# Replacements in a Nanobody against DNA Polymerase III Subunit Epsilon

The target is DNA polymerase III subunit epsilon, possibly a single domain of it. Residues are numbered sequentially along each chain shown.

Target sequence: MDPELLSLLVTRTMPFGKYQGRLIADLPGPYLAWFARKGFPPGELGRLLALMLELDHNGLSSLLTPLRQSAGKPSDKSQGKPAGKSAGKSVGKP

Starting nanobody, the first parent sequence: QVQLQESGGGSVQAGGSLRLSCVASGSIDNIESVDWYRQAPGKQRELVAGIIVNPTKKYGDFVKGRFTISRDNAKNTVYLQMDSLKPEDTAVYYCAADRPGDDGGVTKYWGHGTQVTVSS

Co-folded model of the target and the binder:
């Protein structure tokens, strides 16, 4: 397992589509599954989407919790309702 | 709901060209991908070309560089340029769109089809 690739899930954002700007780690499982049926994009984005689907499918998303805290990113998956919560909580900067 | 309207079909002689258009109701930015499929009588529907919002393109093996998919967001339209047409390209061509819903799932919507006939 490549720990640098895991950290990219919580730092890279989706560059297009409905969820543009959302962390890859925050994409809904059914959306990720659609890429598996449709075909993943080439390059780094496709590898990240495939990895995130694998984590989500196997119930391993909690592996990202320490990486999210190190990156200072709030955990927020929107599923039909805006989170609405402020991301102004402490981000754990040194 | 998404509604798709195909146009540009017709009859052409072998070696000719046609440009199919697919216009979506509402903004095409709300659609994650648009595909073209075709179905000839007695055959299964098969993928011709697909394009996602980021212009990643995919083509069926039989296309062999003869067809080009593109999109024009200002016109809310996806095109299929078909060059070097052969009689075996005769089929009804369907536009299909994948649109995510509020639950994160993705639903496919189909157009009504446009006939392409290629004569020897």
């Amino acid at each position: 397992m490549d720990p640098e690739l895991l950290s990219l899930l919580v730092t890279r954002t989706m560059p297009f589509g409905k969820y543009q700007g959302r962390l890859i780690a925050d994409l809904p499982g059914p959306y990720l599954a659609w890429f598996a049926r449709k075909g993943f994009p080439p390059g780094e984005l496709g590898r990240l989407l495939a990895l995130m689907l694998e984590l989500d499918h196997n119930g391993l998303s909690s592996l990202l919790t320490p990486l999210r805290q190190s990156a200072g990113k709030p955990s927020d998956k929107s599923q039909g309702k805006p989170a609405g919560k402020s991301a102004g909580k402490s981000v754990g900067k040194p | 709901q998404v509604q798709l309207q195909e146009s540009g079909g017709g009859s052409v002689q072998a070696g000719g060209s046609l440009r199919l258009s697919c216009v979506a109701s509402g903004s095409i930015d709300n659609i994650e991908s648009v595909d073209w499929y075709r179905q000839a009588p007695g055959k299964q529907r098969e993928l011709v070309a697909g394009i996602i919002v980021n212009p990643t393109k995919k083509y069926g093996d039989f296309v062999k560089g003869r067809f080009t998919i593109s999109r024009d967001n200002a016109k809310n339209t996806v095109y299929l340029q078909m060059d070097s047409l052969k009689p075996e390209d005769t089929a009804v061509y369907y536009c299909a769109a994948d649109r995510p819903g509020d639950d994160g799932g993705v639903t496919k919507y189909w157009g009504h089809g446009t006939q392409v006939t290629v004569s020897s």

Every structure and outcome below is a prediction model's reading of the interface, computed and not measured at the bench.

## 1. Trial 1: E32W and V106F

The E32W and V106F variant, set against the parent sequence, is predicted to be a much weaker binder of the target. The parent sequence stays as it is. In it, the binder's Glu32 (CDR1) hydrogen-bonds through its side chain to the backbone of target Lys18 and to target Tyr31, and also packs against Gly17, Tyr31 and Trp34. Binder Val106 (CDR3) packs on the same Trp34. With both replacements the model finds no placement it trusts, so the new contacts are unknown. Trp32 cannot carry the acid's negative charge, which probably matters beside a lysine, but the pair does not show which replacement does the harm.

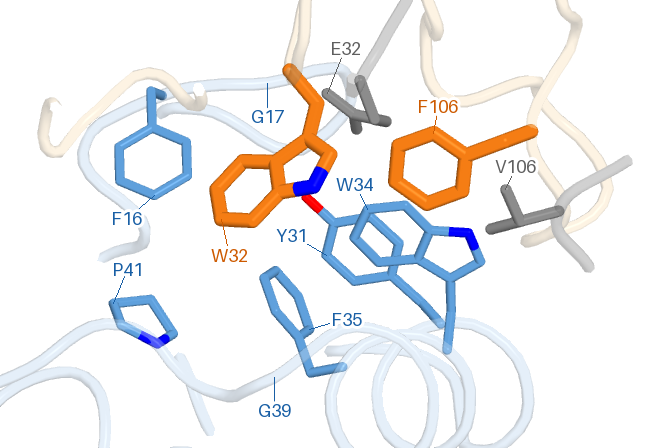
Close-up of E32W and V106F, with the old side chains in gray, the new ones in orange and target residues, including Gly17, Tyr31 and Trp34, in blue. Throughout, dashed lines are the polar contacts of just the one model drawn; the description keeps to bonds found in a majority of the models.

## 2. Trial 2: G104Q

Relative to the parent sequence, G104Q seems to leave complex formation with the target unaffected, as far as the prediction can tell. It is not carried forward. Gly104 (CDR3) shares a backbone-to-backbone hydrogen bond with target Tyr31. Gln104 loses it and only grazes target Pro30 and Arg37. The whole pose shifts: binder Ser33 and Gly101 lose their hydrogen bonds to Lys38 and Lys18, while binder Asp29 gains a backbone bond with Gly17, and binder Pro55 and Pro100 now pack on Pro42 and Trp34. The even result may reflect these gains offsetting the losses.

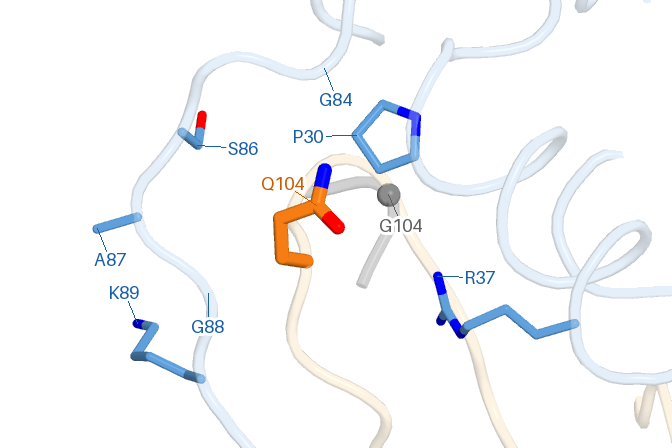
Close-up of G104Q, with the old binder laid onto the new pose and target residues including Pro30 and Arg37 drawn.

## 3. Trial 3: N54Q and D98R

Scored N54Q together with D98R. Predicted verdict: a large loss. The parent sequence is retained. Asn54 (CDR2) packs on target Phe16. Asp98 (CDR3) does more: it forms a salt bridge with target Lys38, and it hydrogen-bonds to and packs on Trp34. The variant's pose is too uncertain to say what replaces these contacts. Arg98 would bring a positive charge towards a lysine, so repulsion is a likely contributor, though N54Q is not tested separately.

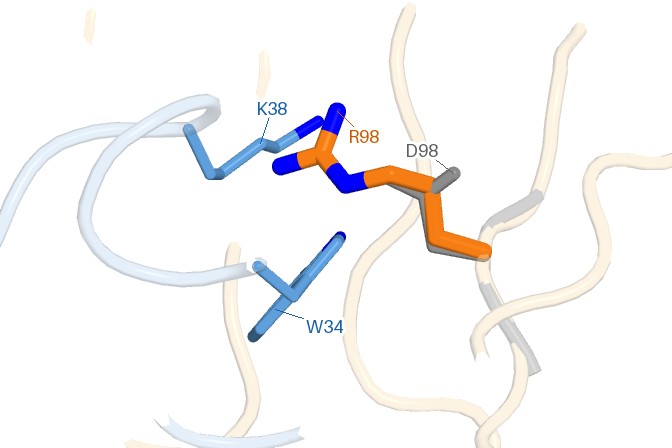
Close-up of D98R, with the variant laid onto the earlier design's pose and target residues Trp34 and Lys38 drawn.

## 4. Trial 4: D98Y and G101S

Grafting D98Y and G101S onto the parent sequence is predicted to loosen its grip on the target severely. Neither replacement is kept. Asp98 has the same salt bridge to target Lys38 and the same contacts with Trp34 as before, while the backbone of binder Gly101 (CDR3) hydrogen-bonds to target Lys18. The model offers no dependable arrangement for the variant. Tyr98 is aromatic and might suit a tryptophan, but it has no charge to pair with Lys38. That may explain part of the loss; the share due to G101S remains open.

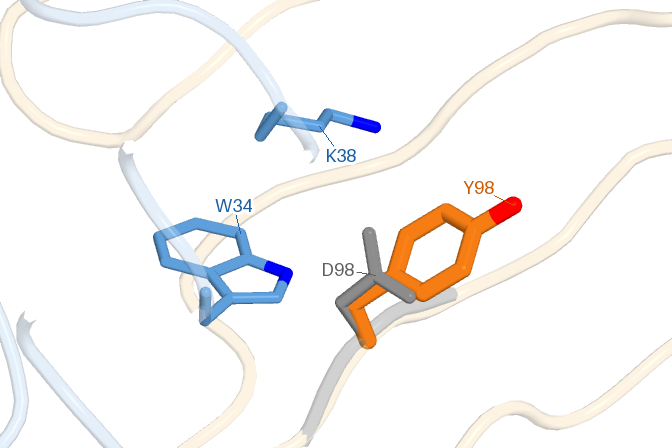
Close-up of D98Y, with the variant laid onto the earlier design's pose and target residues Trp34 and Lys38 drawn.

## 5. Trial 5: D35L

Predicted binding affinity following D35L turns out far lower, and the parent sequence stands. Asp35 (CDR1) forms a salt bridge with target Lys38, the lysine that Asp98 also engages. This replacement is made alone, so the predicted loss belongs to it. Leu35 is similar in bulk but greasy and uncharged, and presumably leaves the lysine without one of its partners. The interface that results cannot be described, because the prediction does not converge on one.

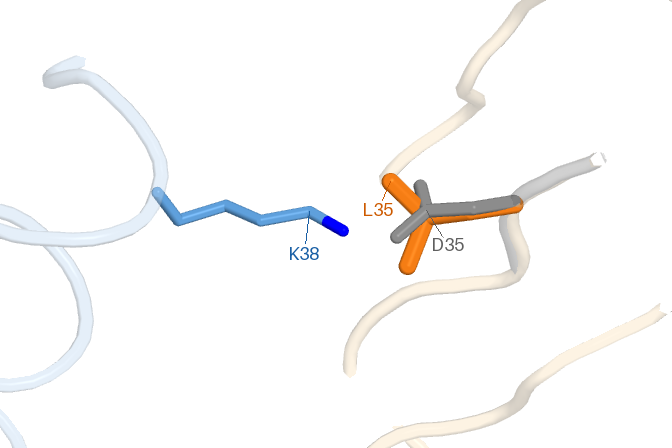
Close-up of D35L, with the variant laid onto the earlier design's pose and target residue Lys38 drawn.

## 6. Trial 6: E32V

For binding to the target, E32V is predicted to be detrimental, by a plain margin. The parent sequence is kept. Glu32 is the CDR1 residue whose side chain bonds to the backbone of target Lys18 and to Tyr31, while packing on Gly17, Tyr31 and Trp34. Val32 can still offer a nonpolar surface, but its side chain cannot form hydrogen bonds. Losing that polar role is the likeliest reason for the result, although no reliable pose is available to confirm it.

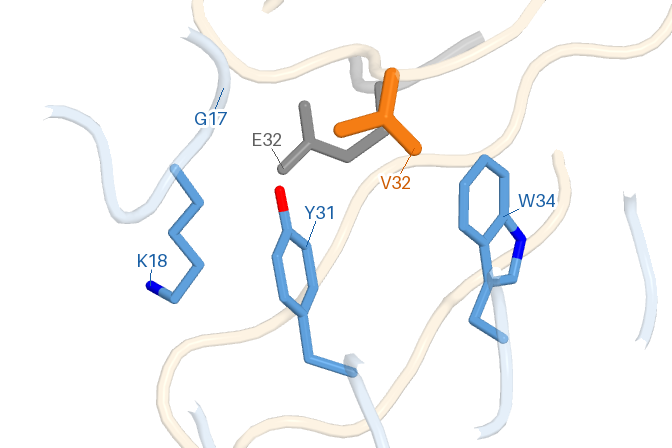
Close-up of E32V, with target residues Gly17, Lys18, Tyr31 and Trp34 drawn.

## 7. Trial 7: S33P and D35E

The S33P and D35E variant, set against the parent sequence, is predicted to be a much weaker binder of the target. Neither change is carried forward. Ser33 (CDR1) packs on target Trp34 and hydrogen-bonds to Lys38; Asp35 forms its salt bridge with the same lysine. Glu35 keeps the negative charge but is longer, whereas Pro33 has no side-chain group able to hydrogen-bond. Either change could disturb the setting around Lys38. The pair leaves them unseparated, and the variant's contacts are unresolved.

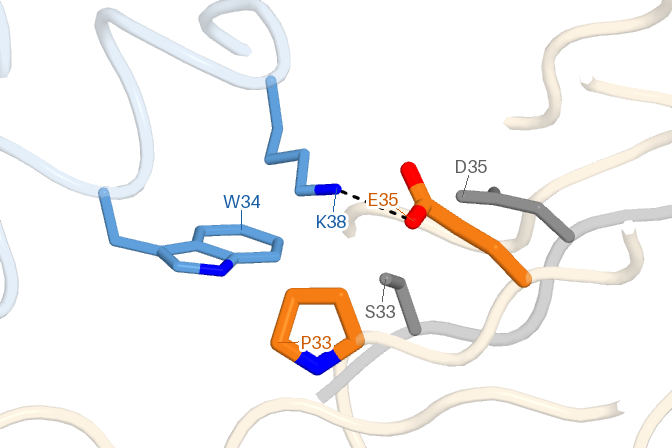
Close-up of S33P and D35E, with target residues Trp34 and Lys38 drawn.

## 8. Trial 8: D35Q and D98T

Relative to the parent sequence, D35Q with D98T seems, in the prediction, to disfavor complex formation with the target strongly. The parent sequence remains in place. Both original aspartates form salt bridges with target Lys38, and Asp98 also bonds to and packs on Trp34. Gln35 and Thr98 are polar but neutral, so both negative charges facing the lysine disappear at once. That is a plausible cause of the large drop, even though the model gives no trustworthy view of the new interface.

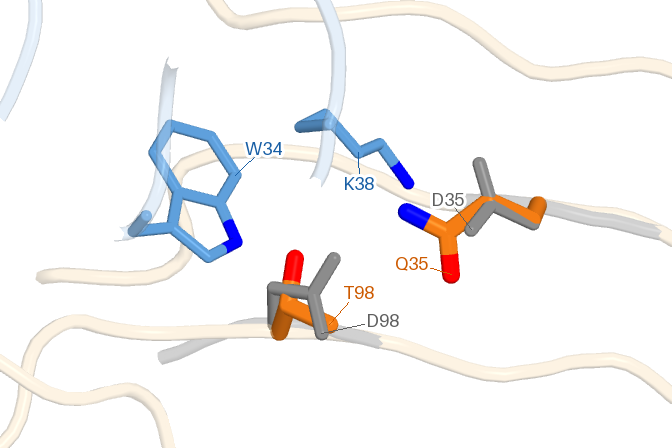
Close-up of D35Q and D98T, with the variant laid onto the earlier design's pose and target residues Trp34 and Lys38 drawn.

## 9. Trial 9: T56F and D98M

Scored T56F together with D98M. Predicted verdict: a plain loss. The parent sequence does not change. Thr56 (CDR2) makes only marginal contact with target Pro42, so little is given up there. Asp98, by contrast, supplies the salt bridge to Lys38 and the contacts with Trp34. Met98 could still pack on a tryptophan but cannot pair with a lysine's charge, which may account for the result. The effect of Phe56 itself cannot be read from this pair, whose pose is uncertain.

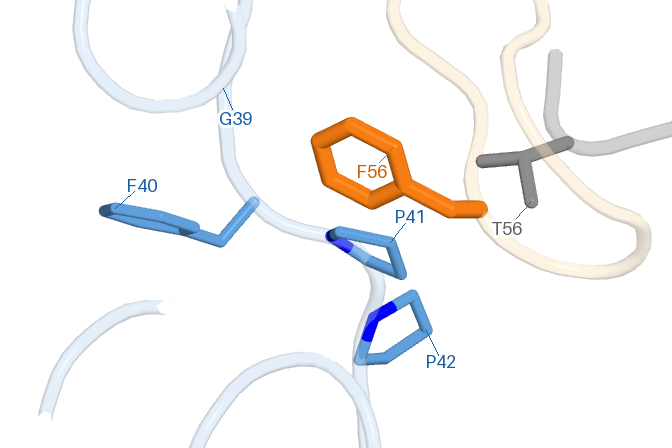
Close-up of T56F, with target residues Gly39, Phe40, Pro41 and Pro42 drawn.

## 10. Trial 10: K108E

Grafting K108E onto the parent sequence is predicted to improve its grip on the target by a large margin. The replacement is kept, and the new parent sequence carries Glu108. Lys108 (CDR3) sits close to target Lys38, positive charge near positive charge. Glu108 makes no lasting contact with the target, so the gain probably comes from removing that repulsion rather than from a new bond. Nearby, the backbone of binder Asp102 gains a hydrogen bond to target Tyr19, while that of Gly101 gives up its bond to Lys18.

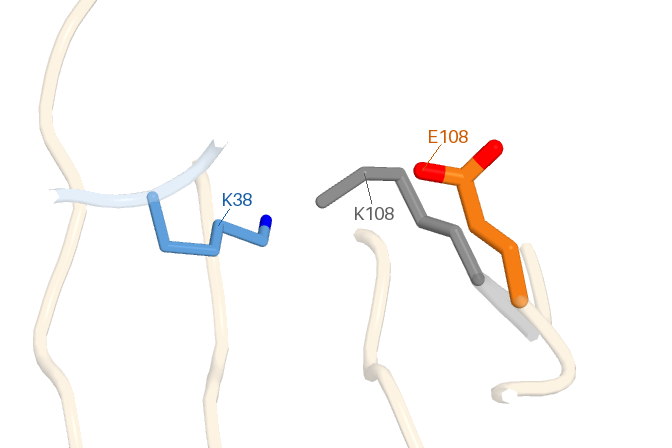
Close-up of K108E, with target residue Lys38 drawn.

## 11. Trial 11: V53F and G104L

Predicted binding affinity following V53F and G104L turns out far lower. The parent sequence, with Glu108, is retained. Val53 (CDR2) packs on target Phe16. Gly104 now hydrogen-bonds through its backbone to target Tyr19 as well as to the backbone of Tyr31. No settled pose emerges for the variant. Both replacements add bulk, and Leu104 puts a side chain where glycine has none, so crowding is possible; which position is responsible stays unresolved.

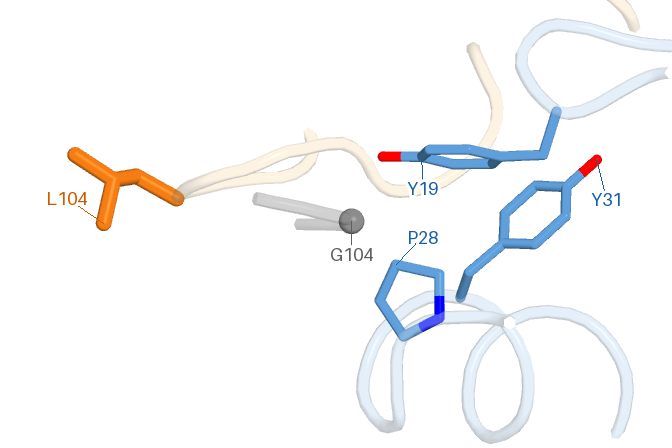
Close-up of G104L, with the variant laid onto the earlier design's pose and target residues Tyr19, Pro28 and Tyr31 drawn.

## 12. Trial 12: D35N

For binding to the target, D35N is predicted to be strongly detrimental. The parent sequence is unchanged. Asn35 is nearly the same size as Asp35 and still polar, but it is neutral, so it cannot maintain the salt bridge with target Lys38. As a lone replacement that alters little besides charge, it points to the negative charge itself as the feature that matters here. The variant's own contacts cannot be read with confidence.

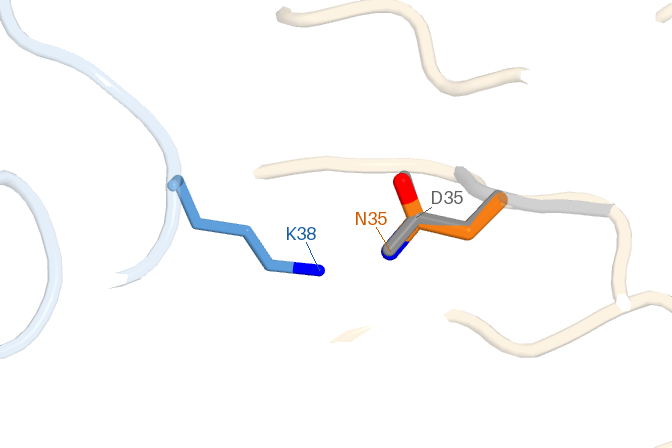
Close-up of D35N, with the variant laid onto the earlier design's pose and target residue Lys38 drawn.

## 13. Trial 13: G104F and G105N

The G104F and G105N variant, set against the parent sequence, is predicted to be a much weaker binder of the target. Neither replacement is adopted. Phe104 packs on target Pro30, but the backbone bonds of Gly104 to Tyr19 and Tyr31 vanish. Gly105, which only skims Pro30, becomes an asparagine with no stable contact. Elsewhere, binder Ser33 loses its bond to Lys38, Gly101 its backbone bond to Tyr19, and Pro100 moves from Lys18 to Trp34. One new aromatic contact apparently does not repay the lost hydrogen bonds.

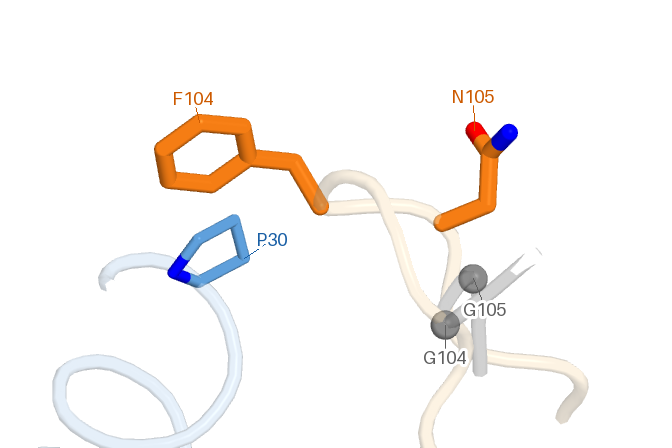
Close-up of G104F and G105N, with the old binder laid onto the new pose and target residue Pro30 drawn.

## 14. Trial 14: V106H

Relative to the parent sequence, V106H seems, in the prediction, to disfavor complex formation with the target strongly. Val106 therefore stays. This CDR3 valine packs on target Trp34. His106 is larger and polar, probably a poorer match for a contact that is mainly nonpolar. The replacement stands alone, so the predicted loss is its own, but the model does not resolve where the histidine goes.

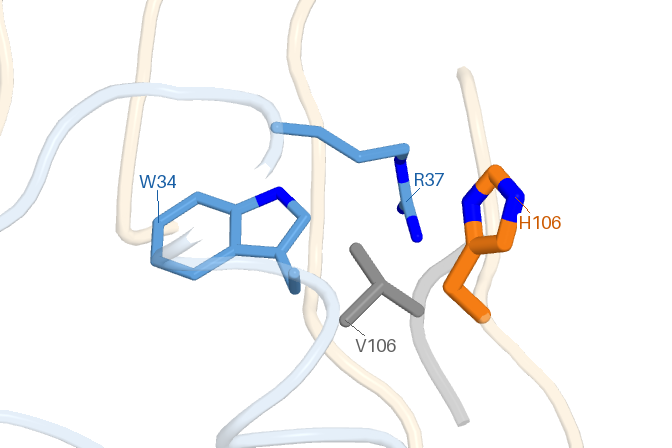
Close-up of V106H, with the variant laid onto the earlier design's pose and target residues Trp34 and Arg37 drawn.

## 15. Trial 15: D98T and G104D

Scored D98T together with G104D. Predicted verdict: a large loss. The parent sequence is kept. Asp98 gives up its charge, and with it the means to form a salt bridge to target Lys38; its contacts with Trp34 are also in doubt. At position 104, Asp adds a charged side chain where the glycine backbone bonds to Tyr19 and Tyr31. The missing charge at 98 is a likely factor, but the pair cannot apportion the damage, and no firm pose helps.

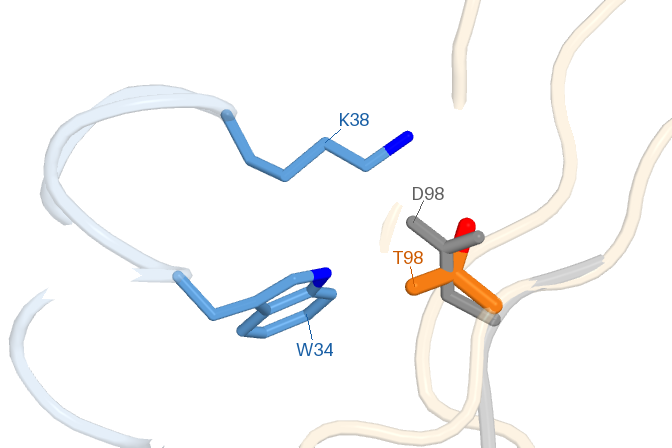
Close-up of D98T, with the variant laid onto the earlier design's pose and target residues Trp34 and Lys38 drawn.

## 16. Trial 16: N54F and G105Y

Grafting N54F and G105Y onto the parent sequence is predicted to improve its grip on the target by a plain margin. Both replacements are carried forward, alongside Glu108. Asn54 packs on target Phe16; Phe54 keeps that contact and adds Pro41. Gly105 has only slight contact with target Pro30, whereas Tyr105 packs on it. Two larger aromatic side chains thus cover more of the target's nonpolar surface, a reasonable explanation for the gain. How it divides between them is unknown.

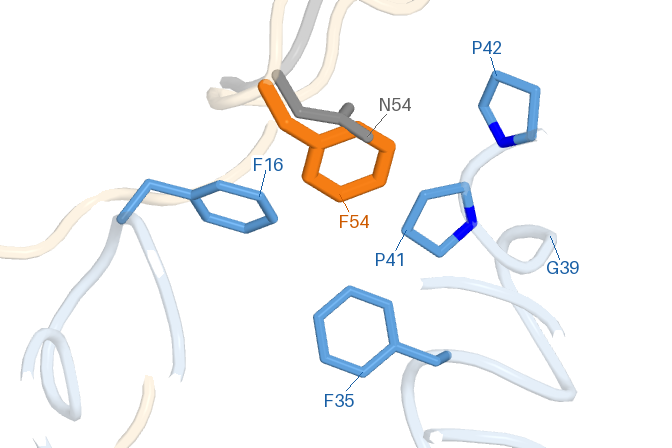
Close-up of N54F, with target residues including Phe16, Gly39, Pro41 and Pro42 drawn.

## 17. Trial 17: S33A and V106F

Predicted binding affinity following S33A and V106F turns out essentially unchanged. The parent sequence is not updated. Ala33 still packs on target Trp34 but loses the serine's hydrogen bond to Lys38. Phe106 keeps the contact with Trp34 and adds Tyr31. The pose also shifts: binder Glu32 no longer packs on Trp34, while binder Ile52 now packs on Lys38. Added aromatic contact may compensate for the lost bond, though the separate effects are not isolated.

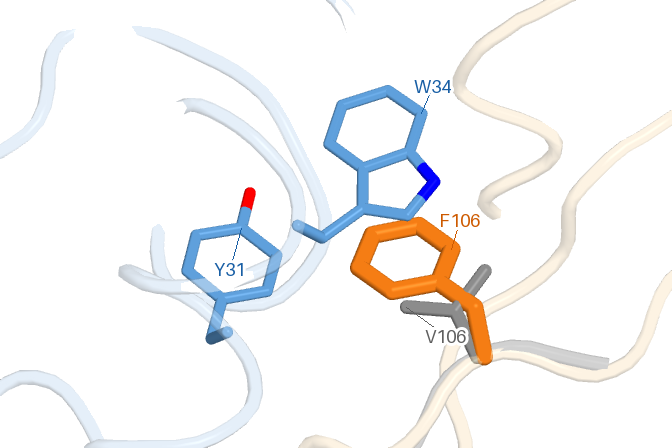
Close-up of V106F, with the old binder laid onto the new pose and target residues Tyr31 and Trp34 drawn.

## 18. The resulting design

The best design overall is the parent sequence from Trial 16, carrying N54F, G105Y and K108E. It is predicted to be far better than the starting nanobody, with moderate confidence in its interface.

Final sequence: QVQLQESGGGSVQAGGSLRLSCVASGSIDNIESVDWYRQAPGKQRELVAGIIVFPTKKYGDFVKGRFTISRDNAKNTVYLQMDSLKPEDTAVYYCAADRPGDDGYVTEYWGHGTQVTVSS

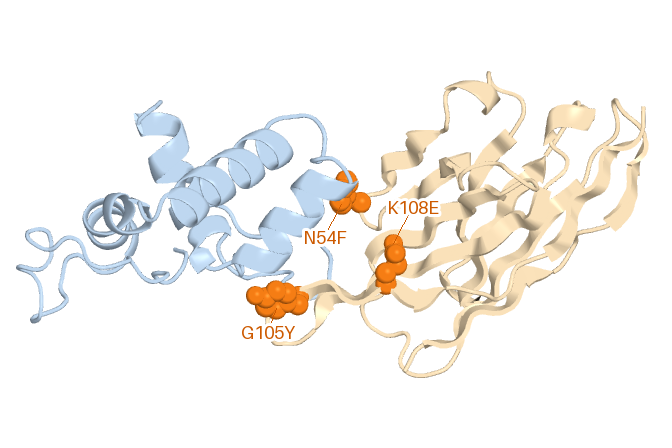
The whole final complex, with the target in pale blue, the binder in pale orange and the side chains that differ from the start as orange spheres.

## 19. What this target wants from a binder

The predictions favor negative charge facing target Lys38. At position 35 the case is clearest: the neutral Leu and Asn each fail alone, and the longer Glu fails alongside S33P. Asp98 also appears important, since every variant lacking it scores worse, but always in a pair. Position 108 should not be lysine; Glu is favored there. At position 32, a side chain that can hydrogen-bond to Lys18 and Tyr31 is favored over valine.

Around target Trp34, position 106 favors a nonpolar side chain. Val works and His does not, while Phe is tolerated with S33A but not shown to help. Against Phe16, Pro41 and Pro30, aromatic side chains at 54 and 105 are favored as a pair.

Gly104 is best left alone: Gln is neutral, and Leu, Phe and Asp appear only in losing pairs. Above all, the predictions advise against neutralizing the acids near Lys38 or placing positive charge beside it.